# Fitting a minibinder to F-box protein 11

On this domain of human F-box protein 11 (isoform CRA_f), the binder covers a surface built largely from loops, where aromatic rings lie among arginines and aspartates.

Target sequence: GSDAIEKAVSRGQCLYKISSYTSYPMHDFYRCHTCNTTDRNAICVNCIKKCHQGHDVEFIRHDRFFCDCGAGTLSNPCTLAGE

Starting 94-residue binder: QRIPIPKSIIEKILKLPKSVRKLFDELLEKLGIEEPEDGNEDVVVANVSDEAIEFIEKNIEIIAKIIEEDDDYDLDKMYRFLKHLLADAKKARQ

Predicted structure:
Amino acid sequence: GSDAIEKAVSRGQCLYKISSYTSYPMHDFYRCHTCNTTDRNAICVNCIKKCHQGHDVEFIRHDRFFCDCGAGTLSNPCTLAGE
Amino acid sequence: QRIPIPKSIIEKILKLPKSVRKLFDELLEKLGIEEPEDGNEDVVVANVSDEAIEFIEKNIEIIAKIIEEDDDYDLDKMYRFLKHLLADAKKARQ
């Protein structure tokens, strides 16, 4: 639920781990144009802050999404994956 | 692997124009869609095999381009689902 999302966000955690195939978190998500420039990647707020500093990033929208950074599908490793 | 999928995603795929339909029909065939055993009317079950994962890997870039050209279709949710399947498959191989 929304409490789990806000707790994960406030704790600096990636939203990947609270995702399921039938329930993706509803939150702000971003796209990194530096990583996988031909991909429609979606990245959570904490991964943007911590894993993509200095990158060319764009806010996309507030919607359901699956964080590609935490999932390990981007070219650079996620610094939040073990958390 | 048996994965529940919201039925609404399947319904959106079935409404796609014929110009892109062949690719998505093959995707649905590879996913082996079944009705859930518990009678849940809101989901169907995908039987995700290695063959299905290989098909998705080969076609994910083409699917992304189709979605980019036609933002009026709600295909973005399906794209995210496919990326999720690929991510899980990658982790299982490690």
């Amino acid at each position: 639920g929304s409490d789990a999302i806000e707790k994960a966000v406030s704790r600096g955690q990636c939203l990947y781990k609270i995702s399921s195939y039938t329930s993706y978190p509803m939150h702000d998500f971003y796209r990194c144009h530096t990583c996988n420039t031909t991909d429609r990647n979606a990245i959570c707020v904490n991964c943007i802050k911590k894993c993509h500093q200095g990158h060319d990033v764009e806010f996309i929208r507030h919607d359901r999404f699956f964080c590609d950074c935490g999932a390990g599908t981007l070219s650079n490793p996620c610094t939040l994956a073990g958390e | 692997q048996r994965i529940p999928i919201p039925k609404s995603i399947i319904e959106k795929i079935l409404k796609l124009p014929k110009s892109v339909r062949k690719l998505f029909d093959e995707l649905l065939e590879k996913l082996g869609i079944e009705e859930p055993e518990d009678g849940n009317e809101d989901v169907v079950v995908a039987n995700v095999s290695d063959e299905a994962i290989e098909f998705i890997e080969k076609n994910i870039e083409i699917i992304a381009k189709i979605i980019e050209e036609d933002d009026d279709y709600d295909l973005d949710k399906m794209y995210r689902f496919l990326k999720h399947l690929l991510a899980d498959a990658k982790k299982a191989r490690q």

The binder's fourth helix supplies most of the interface, meeting target Y21, Y24, F65 and F66, with further contacts from its first strand and third helix. Edits, and residues not marked as the target's, belong to the binder. All structures and binding changes here are computed, not measured.

## 1. Candidate I3R+E68M+L85I+K91F

How do these four edits fare? Predicted affinity decreases sharply. Originally, I3 and L85 rest against target Y21, K91 lies against target Y16 and A71, and E68 grazes target R40. The candidate has no reliable bound structure, and no single edit can be blamed.

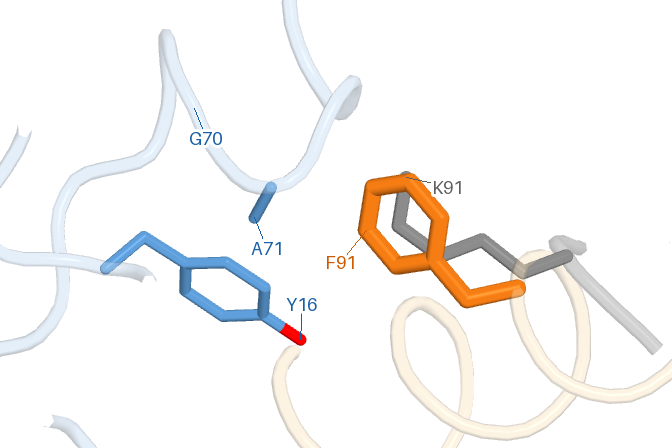
K91F near target Y16, G70 and A71, with the old side chain gray, the new one orange and target residues blue. These views use one predicted model apiece and draw its polar contacts as dashes; only those that persist from model to model count as bonds in the text.

## 2. Candidate K83Y+D88I

What if helix 4 gives up two charges? The calculation strongly disfavors this and cannot place the binder with confidence. Tyrosine cannot reproduce K83's salt bridges to target D39 and D68, nor isoleucine D88's hydrogen bond to target Y21, so either loss could matter.

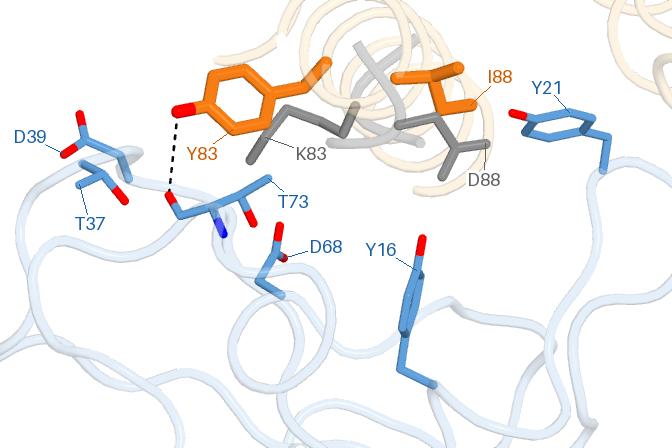
K83Y+D88I near target Y21, D39 and D68.

## 3. Candidate I3F+Y79D

What comes of adding one ring and removing another? The pair is expected to hurt greatly. I3 normally meets target Y21, and Y79 in helix 4 leans on target R40. Crowding or lost packing is possible, but the new arrangement is uncertain.

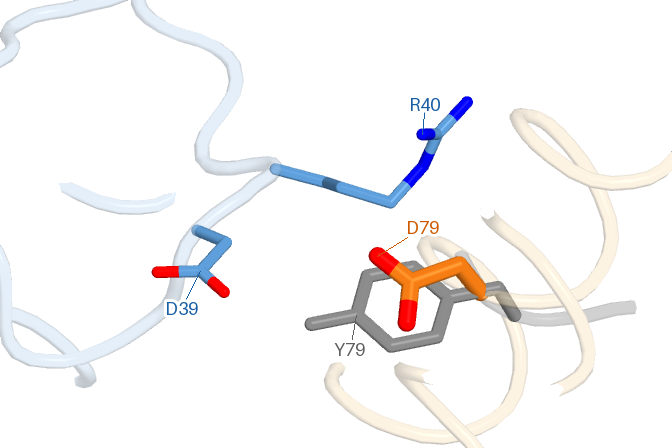
Y79D near target D39 and R40.

## 4. Candidate K83N

Can asparagine stand in for lysine? It is predicted to impair binding, and the starting design stays. No dependable complex emerges, but this lone edit suggests that K83's reach and positive charge suit target D39 and D68.

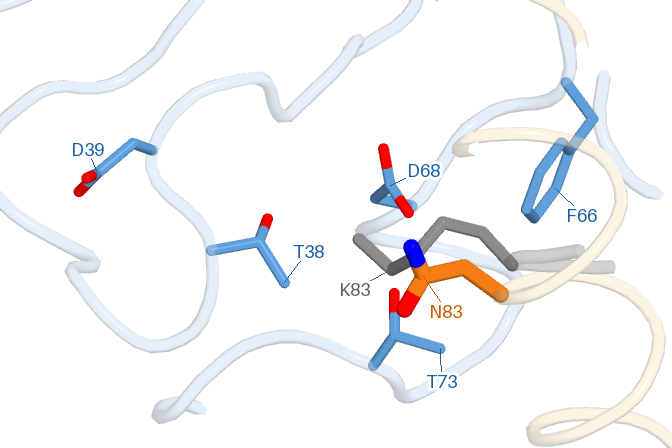
K83N near target D39, F66 and D68.

## 5. Candidate E68D+R80L

What do a shorter acid and a leucine bring? Predicted affinity increases, making this the best design so far. In helix 3, binder D68 forms a salt bridge with target R40, which glutamate only brushed. In helix 4, L80 gives up arginine's hydrogen bond to the backbone of target R64, keeps contact with target F65 and adds target Y24. A nonpolar side chain plausibly suits those rings, though either edit may drive the gain.

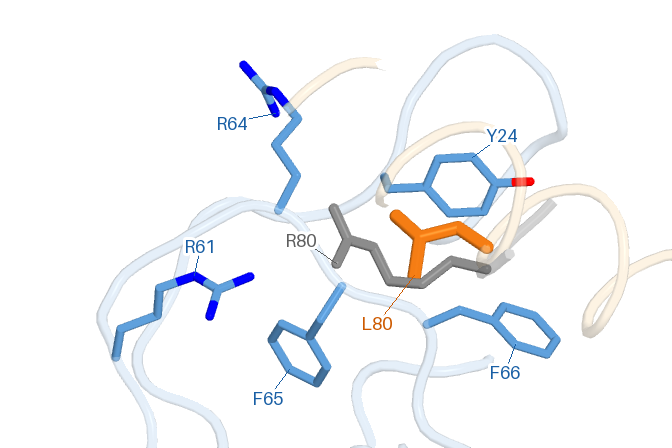
R80L near target Y24, R64 and F65.

## 6. Candidate I3L

Does side-chain branching matter in strand 1? Predicted affinity is essentially unchanged. Both isomers lie against target Y21, apparently offering similar nonpolar surface, and I3 stays.

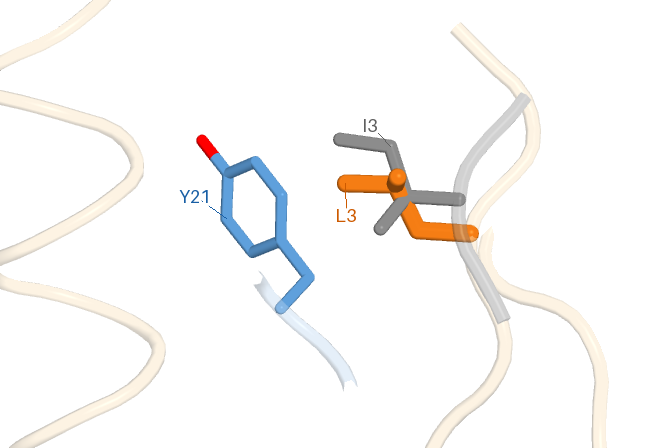
I3L beside target Y21.

## 7. Candidate I3M+K83Y

How does methionine pair with tyrosine? The candidate is far inferior by the score, and its placement is unresolved. I3's contact with target Y21 may be disturbed, and tyrosine lacks the charge for K83's salt bridge to target D68.

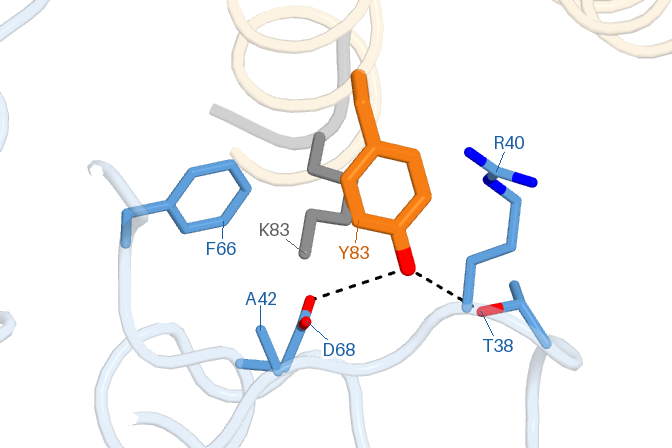
K83Y near target F66 and D68.

## 8. Candidate I60L+H84I

What follows from aliphatic edits in helices 3 and 4? They are predicted to impair binding severely. I60 only skims target T38, whereas H84 nestles among target S20, Y21, Y24 and F66 and hydrogen-bonds to that Y24. Losing histidine seems the likelier cause, though there is no trustworthy structure to check.

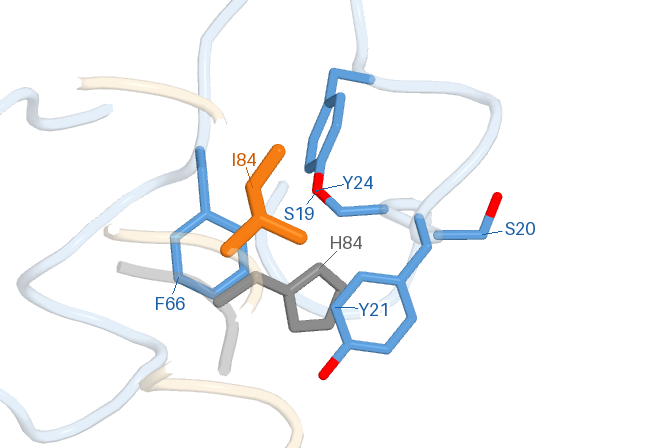
H84I laid onto the earlier design's pose, near target S20, Y21, Y24 and F66.

## 9. Candidate E61Q+L80M

Do two conservative edits shift the balance? The calculation finds them about neutral, and neither is kept. M80 adds target F66 to leucine's contacts with target Y24 and F65, while position 61 in helix 3 remains peripheral. An extra contact need not bring a gain.

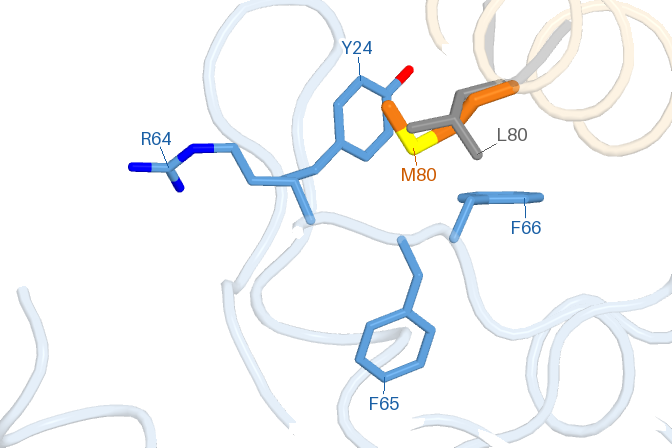
L80M near target Y24, F65 and F66.

## 10. Candidate K83L+A87E+D88F+K91V

What happens when the end of helix 4 is resurfaced? Predicted affinity decreases steeply, with no clear binding geometry. The edits remove side chains that bond to target D68 and Y21, shorten one touching target Y16, and put an acid where alanine meets target F66. Any of these could contribute.

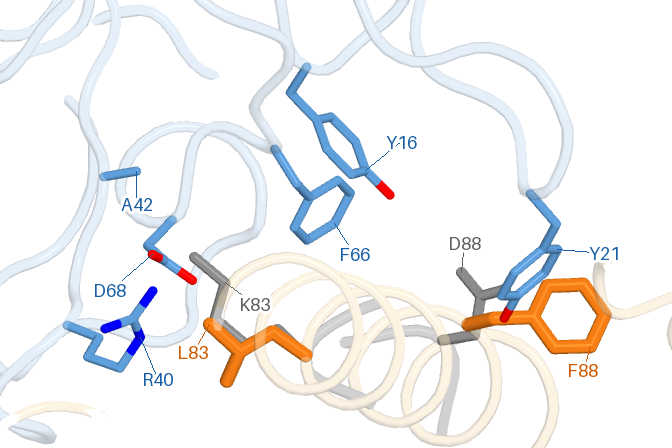
K83L+D88F laid onto the earlier design's pose, near target Y21, F66 and D68.

## 11. Candidate K30R+Y79L+L80R+H84K

How is a more positive helix 4 received? This set is heavily disfavored by the calculation, which settles on no convincing complex. Charges replace L80 and H84 beside the target's aromatic rings, perhaps a poor fit, and leucine cannot supply Y79's hydrogen bond to target T38. K30, in helix 2, has no lasting target contact to lose.

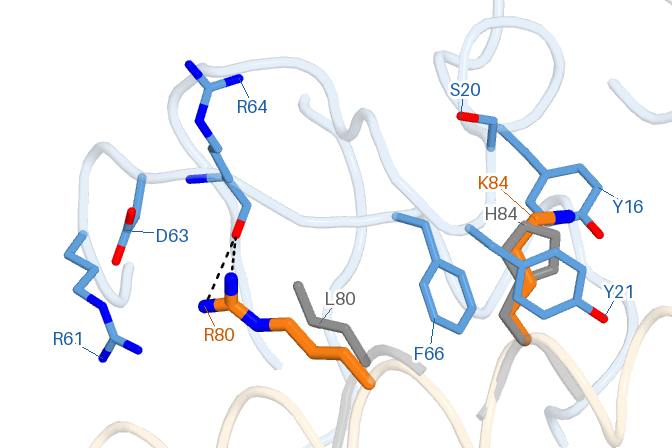
L80R+H84K near target Y21, R64 and F66.

## 12. Candidate K77H

What does histidine do at this helix 4 position? It is expected to help, and it joins the best design so far. Lysine has no steady partner, but H77 hydrogen-bonds to the backbone of target Y21 and rests against target T22 and Y24, suggesting that a compact polar ring fits this loop. Elsewhere, Y73 and L80 engage target R64, while D76 loses its salt bridges to target R40 and R61.

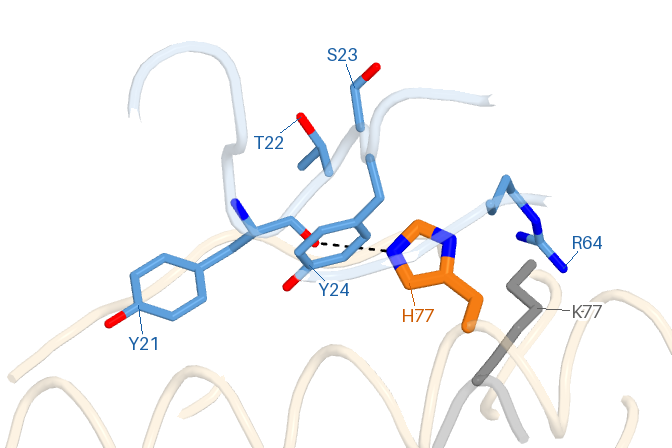
K77H near target Y21, T22 and Y24.

## 13. Candidate I5Y+Y73V

What if strand 1 gains a tyrosine and helix 4 loses one? This is expected to hurt considerably. Position 5 loses its faint touch on target T22, and position 73 its packing and backbone hydrogen bond with target R64. Their separate costs are unknown.

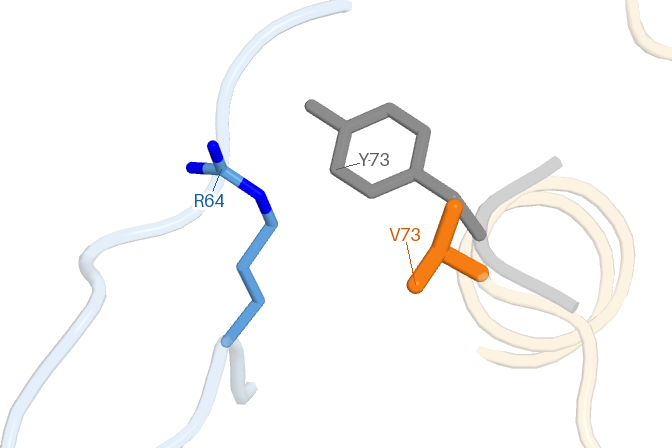
Y73V beside target R64.

## 14. Candidate Y73E+H84Q

Can flexible polar side chains replace two rings? Predicted affinity decreases greatly. E73 lets go of target R64. Q84 keeps the hydrogen bond to target Y24 and adds one to target Y16, but leaves target S19 and S20. K83's salt bridge, A87's packing and K90's hydrogen bond also disappear, suggesting a disturbance along helix 4.

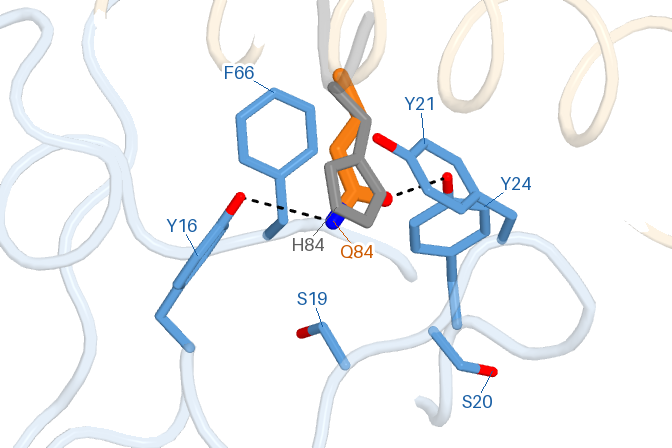
H84Q near target Y16, S19, S20 and Y24.

## 15. Candidate H84Y

Does a larger ring suit position 84? It is inferior by the score. Tyrosine keeps histidine's neighbors and reaches target Y16, but hydrogen-bonds to the backbone of target S19 instead of to target Y24. H77 also loses its bond to target Y21. Despite new contacts elsewhere, histidine's size and bonding geometry appear to fit better.

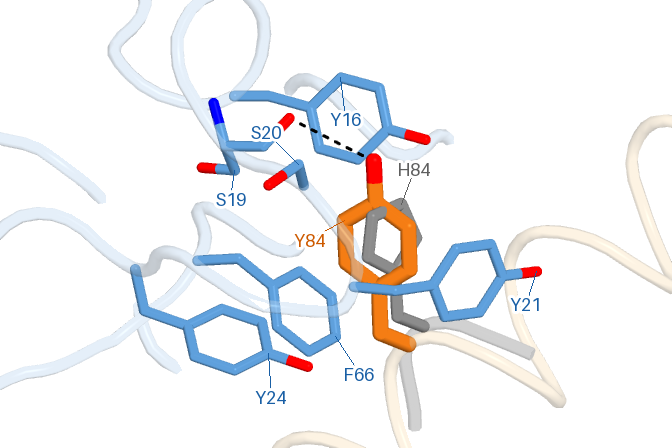
H84Y near target Y16, S19, Y21 and Y24.

## 16. Candidate P4K+A64S+K83Q+H84Y

How does that tyrosine fare in company? The combination is predicted to impair binding greatly, leaving the docking in doubt. It alters P4 near target T22 and A64 against target R40, removes the charge facing target D68, and replaces H84. The last two echo earlier setbacks but are not isolated here.

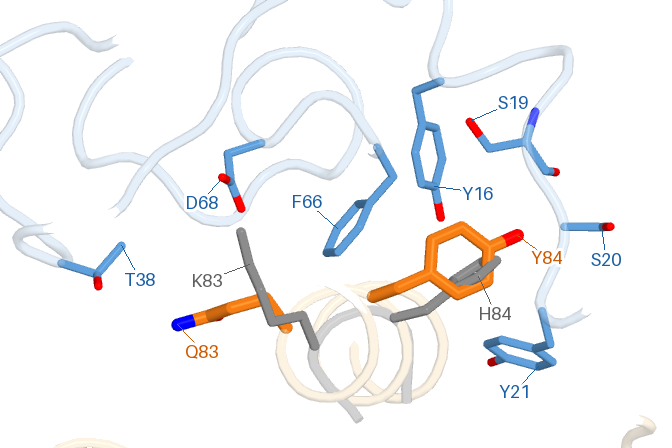
K83Q+H84Y near target Y21, F66 and D68.

## 17. Candidate E61N+D76L

What is the effect of removing two acids? The calculation favors it, and both edits carry forward. In helix 4, L76 settles against target R64, which aspartate scarcely reaches, possibly using the arginine's hydrocarbon stem. N61 gains only a glancing contact with target D39, but may also contribute.

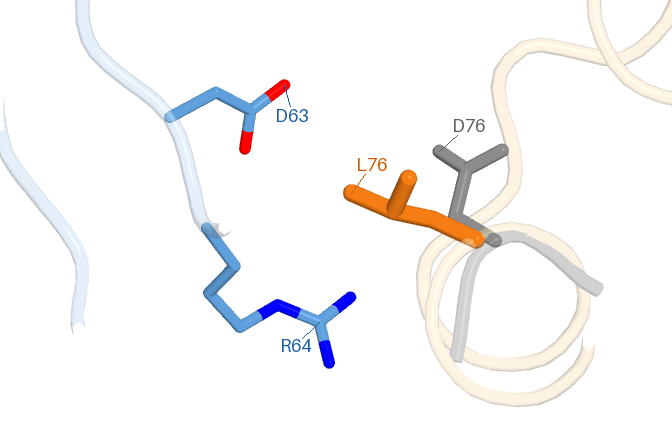
D76L near target D63 and R64.

## 18. Candidate S8A+K22E+K65E+Y73E

What results from one edit in each helix? The set is predicted to improve binding and is kept. Positions 8, 22 and 65 have no stable target contact before or after, and E73 loses tyrosine's hold on target R64. P4 and P6 now meet target T22, but the contacts do not clearly explain the gain. Evidently Y73 is dispensable in this setting.

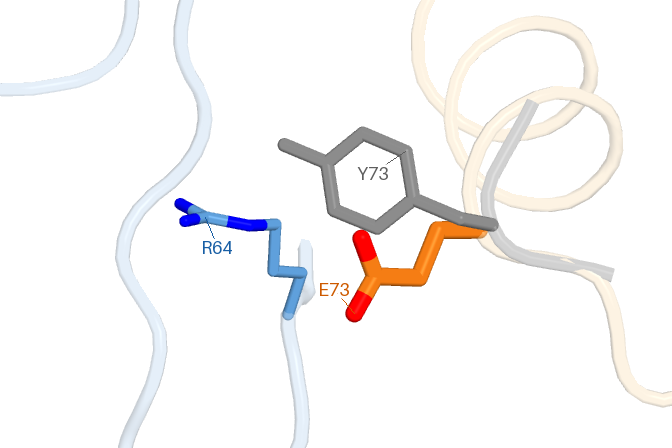
Y73E beside target R64.

## What the target wants from a binder

The best design overall is candidate 18, far superior to the start by the score and with a confidently modelled interface. It carries S8A+K22E+E61N+K65E+E68D+Y73E+D76L+K77H+R80L.

Final sequence: QRIPIPKAIIEKILKLPKSVRELFDELLEKLGIEEPEDGNEDVVVANVSDEAIEFIEKNINIIAEIIDEDDDEDLLHMYLFLKHLLADAKKARQ

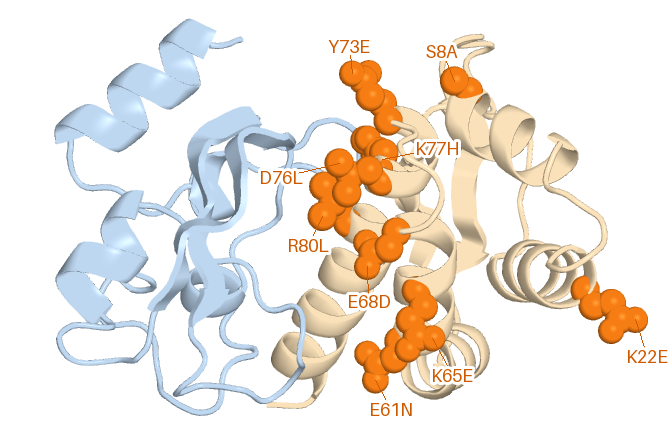
The final complex, with the target pale blue, the binder pale orange and side chains that differ from the start as orange spheres.

The predictions favor a helix 4 that combines nonpolar packing with well-placed polar groups. H84 sits among the target's rings and bonds to target Y24, H77 bonds to the backbone of target Y21, and K83 pairs with target D68. Position 80 suits leucine or methionine against target Y24, F65 and F66.

Around this core, the favored design surrounds target Y21 with hydrophobic I3 (leucine also serves), F81 and L85, plus a hydrogen bond from D88. Small A87 meets target F66, two prolines meet target T22, and A64 and binder D68 engage target R40. K90 and K91 add hydrogen bonds to target G72 and Y16, respectively.

The predictions argue most directly against replacing H84 or neutralizing K83, since every such candidate fares worse, including single edits. Bulky nonpolar residues at 88 and 91 and a positive charge at 80 also look unfavorable, though that evidence comes only from combined edits.